# Design review: a minibinder against an F-box domain protein

The site on this F-box domain protein poses a problem of mixed chemistry. Nonpolar side chains from a helix and neighbouring strands lie among acidic residues and polar loops. A binder has to cover the greasy surface while leaving each polar group either a partner or access to water.

Target sequence: MTEFTFVQTCTACPEQYEVFSNGIQVGYLRLRHGHFRVDYPDCGGETIYSANTKGDGYFEDDERGFFLEEATKAIKAKLLSIEQEITFDDQD

Starting helical minibinder: QSAEQKAKEALIKVLEKLNNTDDDAEIEKLGAEHVKAMQEYYKAAGKKRKKYRYLMSLLYVLADKLEYKKPKKKIKKVIRKIIRELKKIKN

Predicted starting complex, target first:
């Protein structure tokens, strides 16, 4: 279902991504001041994951993969939660 | 208004066709049309995307249900919800 496209949107600090599925933005990622944040579906939406990092405005090489995977998991969990909420509403 | 309205009307037309068919081959074809119409509406919405986050989430959920061939009854419930939300949007 869920092949996400990560588009890095800043080449300098902060390390930042927009995440897309089917051409629709489903995530926003930002690492700033040692704090990593994932918002759904875009900047200013719901913060669905946050963590402190080793890198200040960029990930250290040994942590980037982990946190991008955690972002993927958080976005997938949020989308599943929305699907379940919609199904519940339809039951009357 | 005009570009967004045209994209909204096109999306509604595809959704109405999906809601009115039980033919698996037609559903597969219309599912591809839905993804394209959804993407065009998303692009045309521009800054309004943040105002209509719930609707955008519903469109994503529908695309997922169509991709994984979820039960037709559940798909049509989501379609009708989306059509209602789209019709609430005024020019």

None of these binders has been made or assayed, so all structures and binding effects are computed predictions. Each variant is built on and compared with the incumbent, the best design so far.

## The target's helix and chain ends

V61K, in binder helix 3, is expected to weaken binding severely. The valine rests against target E83 and I86, whereas the lysine variant yields no reliable bound structure. Despite the nearby acid, this spot is probably too enclosed for a long, charged side chain. Valine stays.

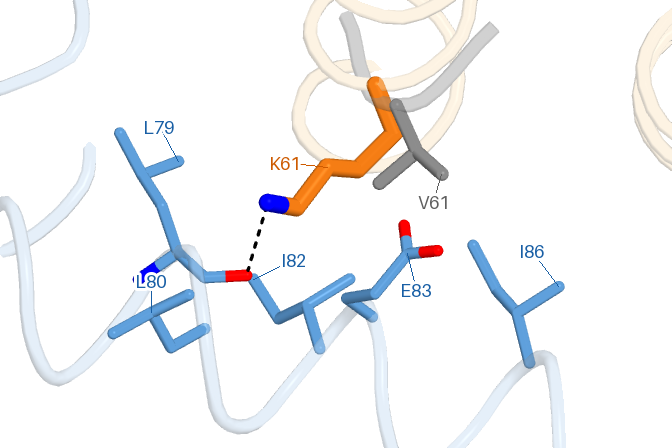
V61K with target L79, I82, E83 and I86, showing the old side chain in gray, the new one in orange and target residues in blue. These views use one predicted model apiece and draw its polar contacts as dashes; the text counts only contacts that most of the models share.

Variant K77N, in helix 4, shows essentially no change in predicted affinity. Asparagine keeps the contact with target D90 and adds a hydrogen bond, while binder K81 switches its salt bridge from target D89 to D90. These polar arrangements appear interchangeable, and the mutation is not kept.

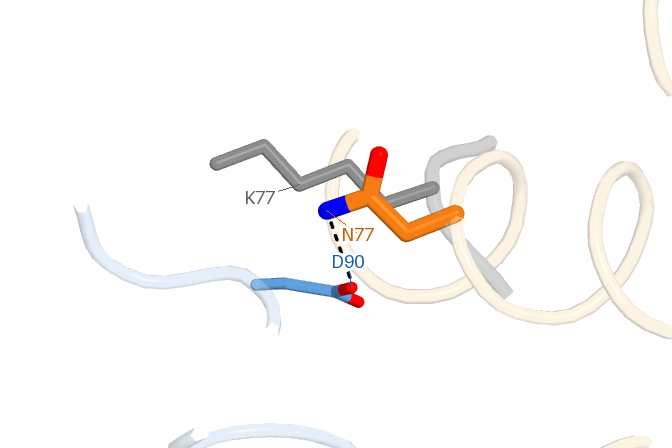
K77N with target D90.

The Y68I substitution, in helix 3, greatly enhances predicted affinity. Tyrosine lies against target M1 and hydrogen-bonds to its backbone; isoleucine has no lasting target contact. Elsewhere, binder Y60 gains contacts with target S21 and I24, and binder V78 meets target I86, while binder S57, V61 and K81 lose contacts. Releasing the target's N-terminus may let the binder settle better, though the contacts do not establish this. Y68I is carried forward.

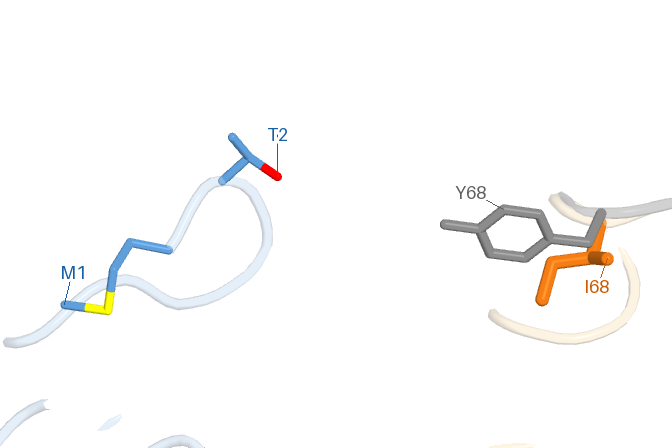
Y68I with target M1 and T2.

## Between the target's strands and helix

For Y60S, in helix 3, the prediction is reduced binding. Tyrosine covers target S21, I24 and L79 and hydrogen-bonds to that serine. The new side chain still touches target I24 and hydrogen-bonds to S21 and N22, but loses L79. The added polar bonds apparently cannot replace nonpolar coverage, so the incumbent stands.

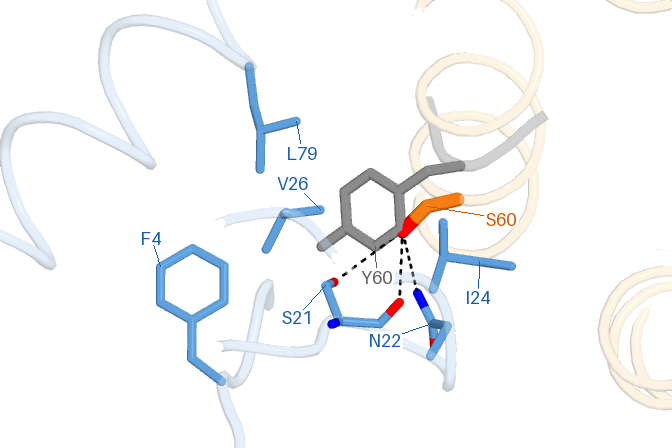
Y60S with target S21, N22, I24 and L79.

S57W, a turn earlier in the helix, is expected to weaken binding drastically. Serine hydrogen-bonds to target Y40, and with tryptophan the binder cannot be placed with confidence. The indole is probably too large for the space. Serine stays.

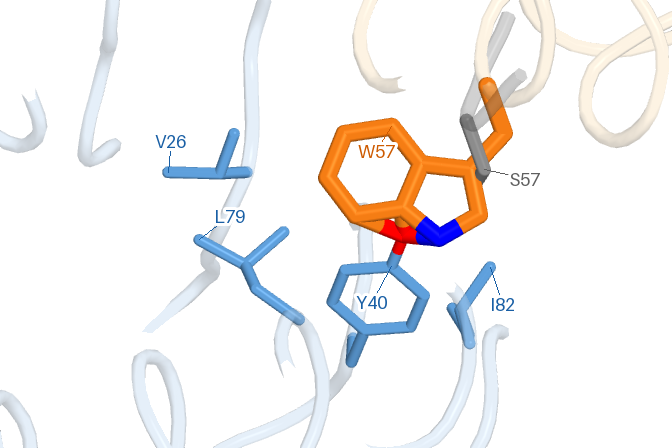
S57W with target V26, Y40, L79 and I82.

Variant Y60V shows a gain in modelled affinity. Valine gives up the hydrogen bond to target S21 but keeps I24 and L79 and adds V26. Binder M38 also reaches target N22, and binder D64 reaches target T2. Set beside the serine result, this suggests that the patch rewards a compact hydrophobic fit over hydrogen bonding. Y60V joins Y68I in the incumbent.

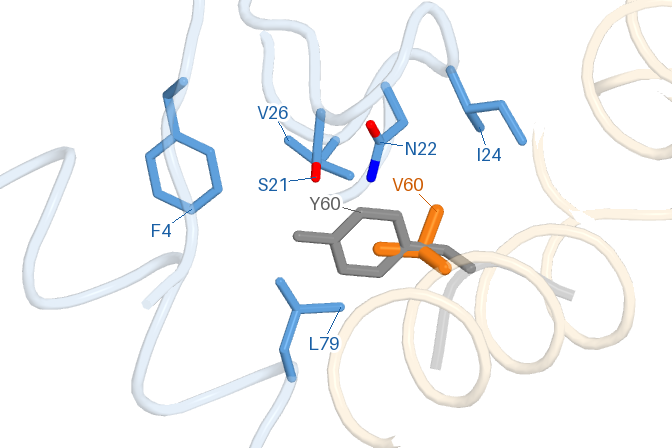
Y60V with target S21, I24, V26 and L79.

## The acidic flank and the neighbouring strand

The K65Y substitution, in helix 3, is about neutral for predicted affinity. Tyrosine still leans on target E83, with a hydrogen bond replacing the salt bridge. Contacts gained elsewhere with target I24, I86 and T87 may offset packing lost at Y40 and T2. The mutation is set aside.

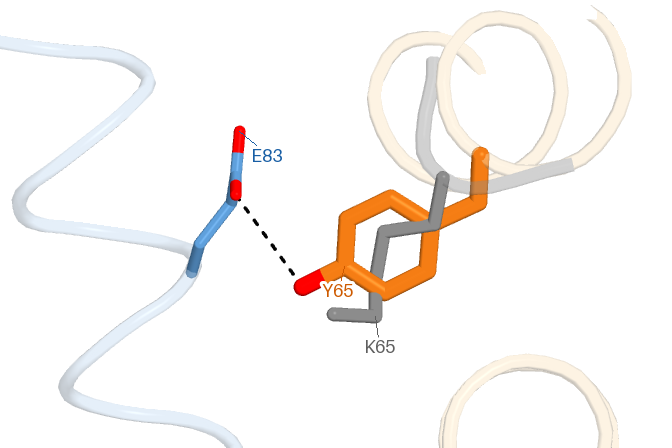
K65Y with target E83.

For K73R, in helix 4, the prediction is little change in binding. Lysine touches D92, the target's last residue, while arginine finds no stable partner. That terminal contact seems to contribute little, and lysine stays.

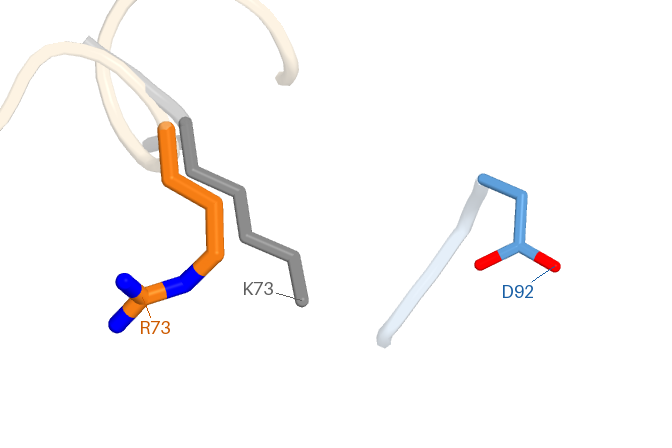
K73R with target D92.

S57W, now on the incumbent carrying V60, is expected to weaken binding sharply. This time the indole is placed against target Y40, P41, K78 and I82, but the serine's hydrogen bond to Y40 is gone. A smaller neighbour does not rescue tryptophan, whose broader contact may reflect crowding. It is again rejected.

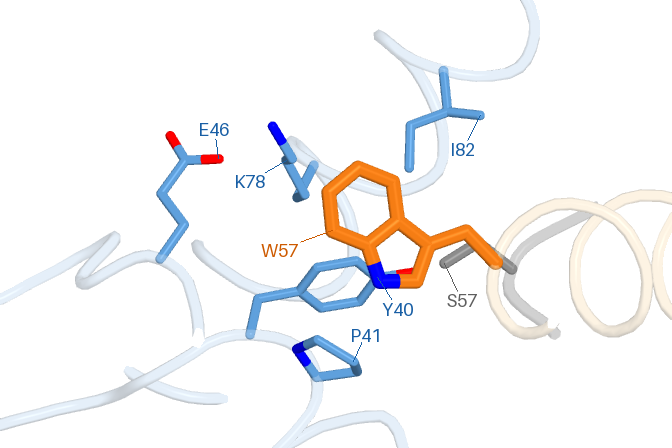
S57W with target Y40, P41, K78 and I82.

Variant K65M shows a gain in computed affinity. Methionine stays against target E83 without the lysine's salt bridge. A flexible, uncharged chain may cover the glutamate's methylene groups at a lower desolvation cost than lysine or tyrosine, although the contacts alone do not explain the gain. K65M enters the incumbent.

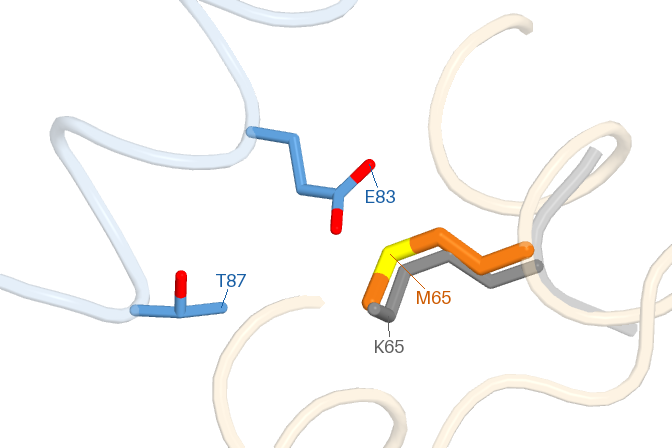
K65M with target E83 and T87.

The K74M substitution, in helix 4, leaves predicted affinity about where it is. Both side chains rest on target T87, and removing the charge brings no evident benefit here. Lysine is retained.

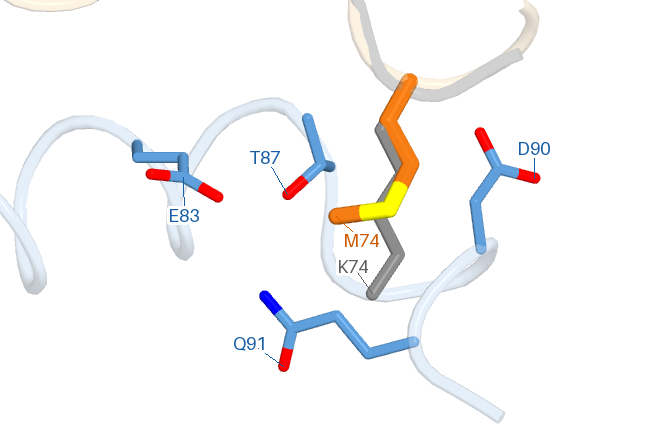
K74M with target E83, T87, D90 and Q91.

For K74N, the prediction is no real effect on binding. The shorter, polar asparagine also reaches target T87, suggesting that this contact tolerates varied lengths and polarities. The incumbent is unchanged.

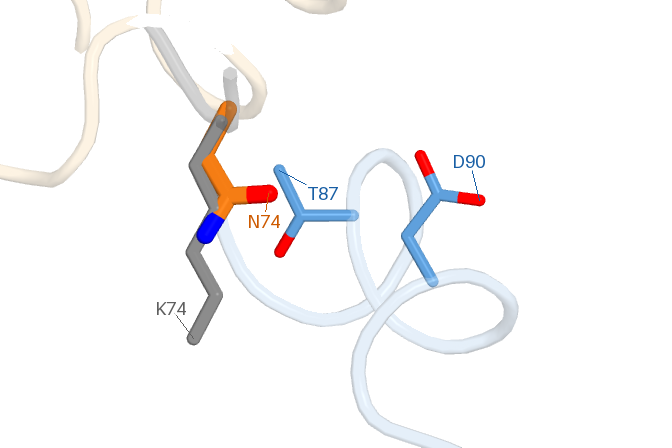
K74N with target T87 and D90.

## The target's strand turn and N-terminus

Q39R, in helix 2, is expected to leave binding much as it is. Arginine remains against target N22 but loses glutamine's hydrogen bond to its backbone. That bond may be worth little in competition with water. Glutamine stays.

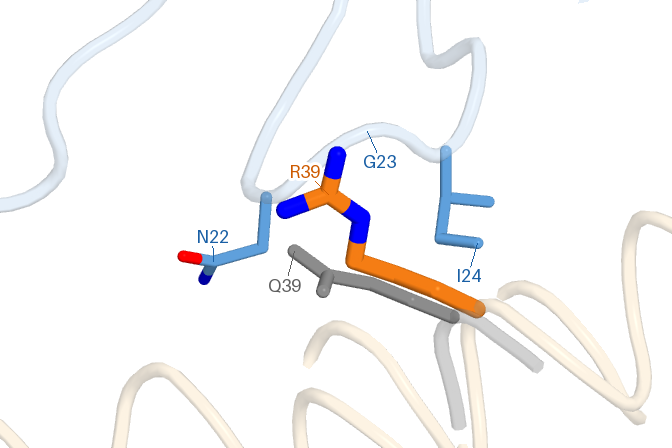
Q39R with target N22, G23 and I24.

Variant D64E, in helix 3, shows no appreciable change in modelled affinity. The longer acid still touches target T2 but drops aspartate's hydrogen bond to it, so this bond also looks dispensable. Aspartate is kept.

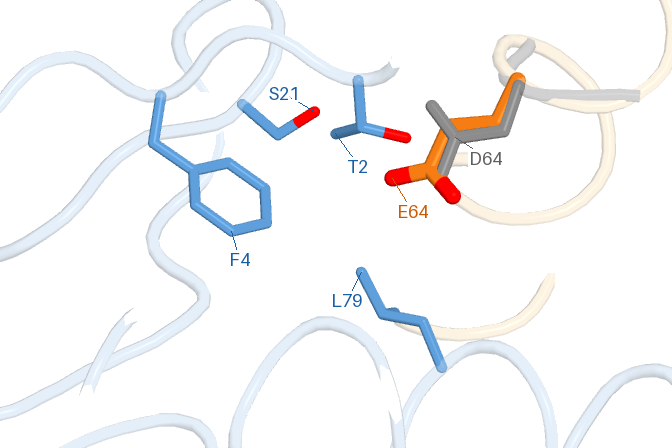
D64E with target T2, F4, S21 and L79.

The I68F substitution is roughly neutral for predicted affinity. Isoleucine only grazes target M1, whereas phenylalanine lies against M1 and T2. Since a ring is tolerated, the original tyrosine's drawback may be its hydroxyl, though the binder has also changed elsewhere since that comparison. Isoleucine stays.

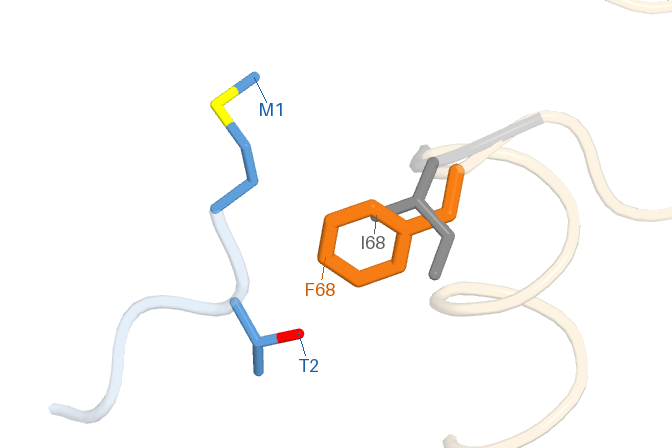
I68F with target M1 and T2.

For M38W, in helix 2, the prediction is reduced binding. Both residues contact target N22 and I24, but the surroundings shift. Binder Y42 and M56 gain contacts with target G23 and I24, respectively, while binder Q39 loses its packing against target N22. Binder D64 leaves target T2 and sits near the like charge of target E83. The rigid indole plausibly forces a poorer seating, and methionine is retained.

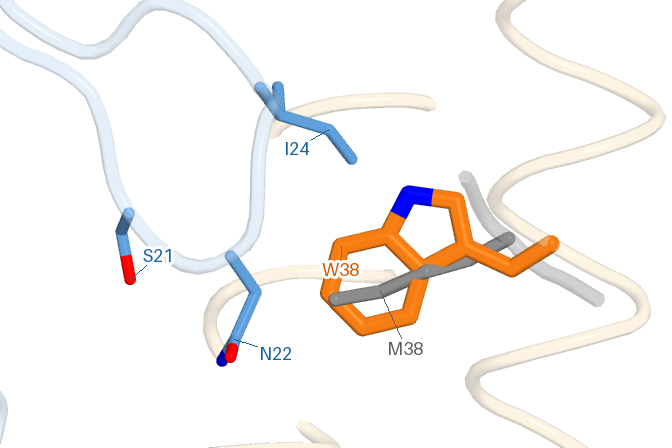
M38W with target S21, N22 and I24.

## Along the target's helix

K77M is expected to leave binding about the same. Lysine only brushes target I86, T87 and D90, while methionine settles on T87. As with asparagine, the position seems too peripheral to matter much. Lysine stays.

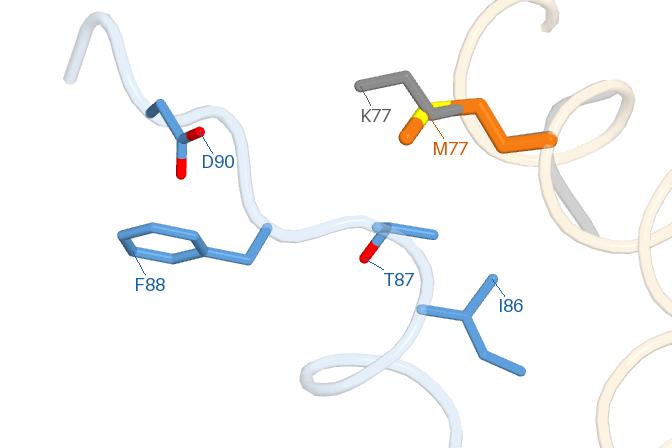
K77M with target I86, T87 and D90.

Variant S57Y shows a large loss in predicted affinity. Tyrosine touches target Y40, P41, K78, L79 and I82 but, despite its hydroxyl, does not reproduce serine's hydrogen bond to Y40. As with tryptophan, excess bulk, the missing bond or both could be responsible. Serine is kept.

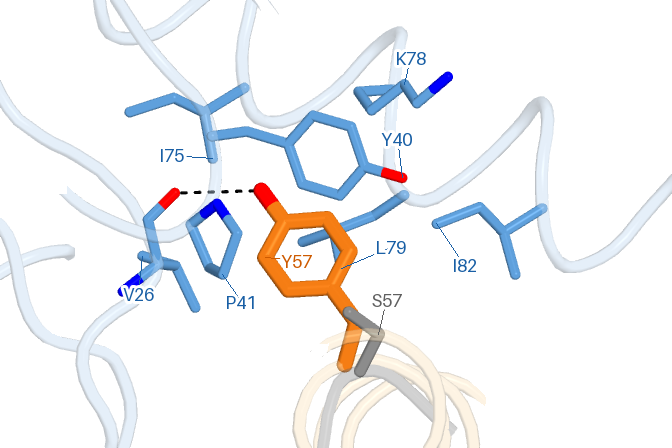
S57Y with target Y40, P41, K78, L79 and I82.

## The interface as a whole

The best design combines Y60V, K65M and Y68I and is predicted to bind far better than the start, with a confidently modelled interface.

Final sequence: QSAEQKAKEALIKVLEKLNNTDDDAEIEKLGAEHVKAMQEYYKAAGKKRKKYRYLMSLLVVLADMLEIKKPKKKIKKVIRKIIRELKKIKN

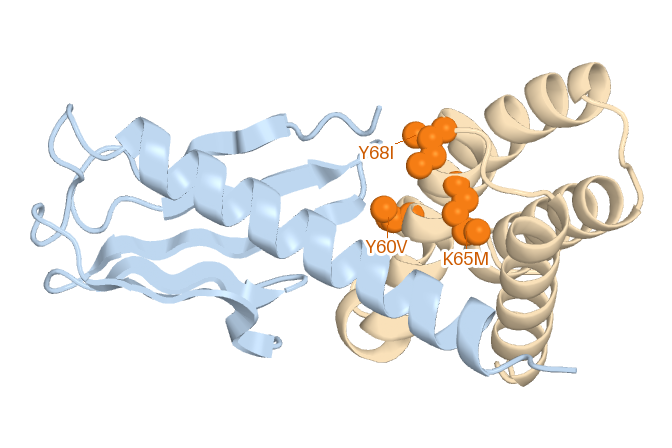
The final complex, with the target in pale blue, the binder in pale orange and the side chains changed by Y60V, K65M and Y68I as orange spheres.

The predictions favor an interface centred on binder helix 3, with compact hydrophobic side chains in the middle. Binder V60 covers target I24, V26 and L79, and binder V61 meets target L79, I82 and E83. Beside them, binder position 57 does best as a small serine bonded to target Y40. Methionine is preferred at binder position 65, even opposite an acid, and isoleucine or phenylalanine suits position 68. On helix 2, flexible M38 fits the target's strand turn better than tryptophan.

Binder positions 39, 64, 73, 74 and 77 are indifferent to the mutations tried. Binder Y42 contacts target I24 and Q25, and binder R53 and K70 form salt bridges with target D42 and E83, but no variant tests their importance. The predictions argue against large aromatics at binder positions 57 and 38, lysine at 61, serine at 60 and tyrosine at 68.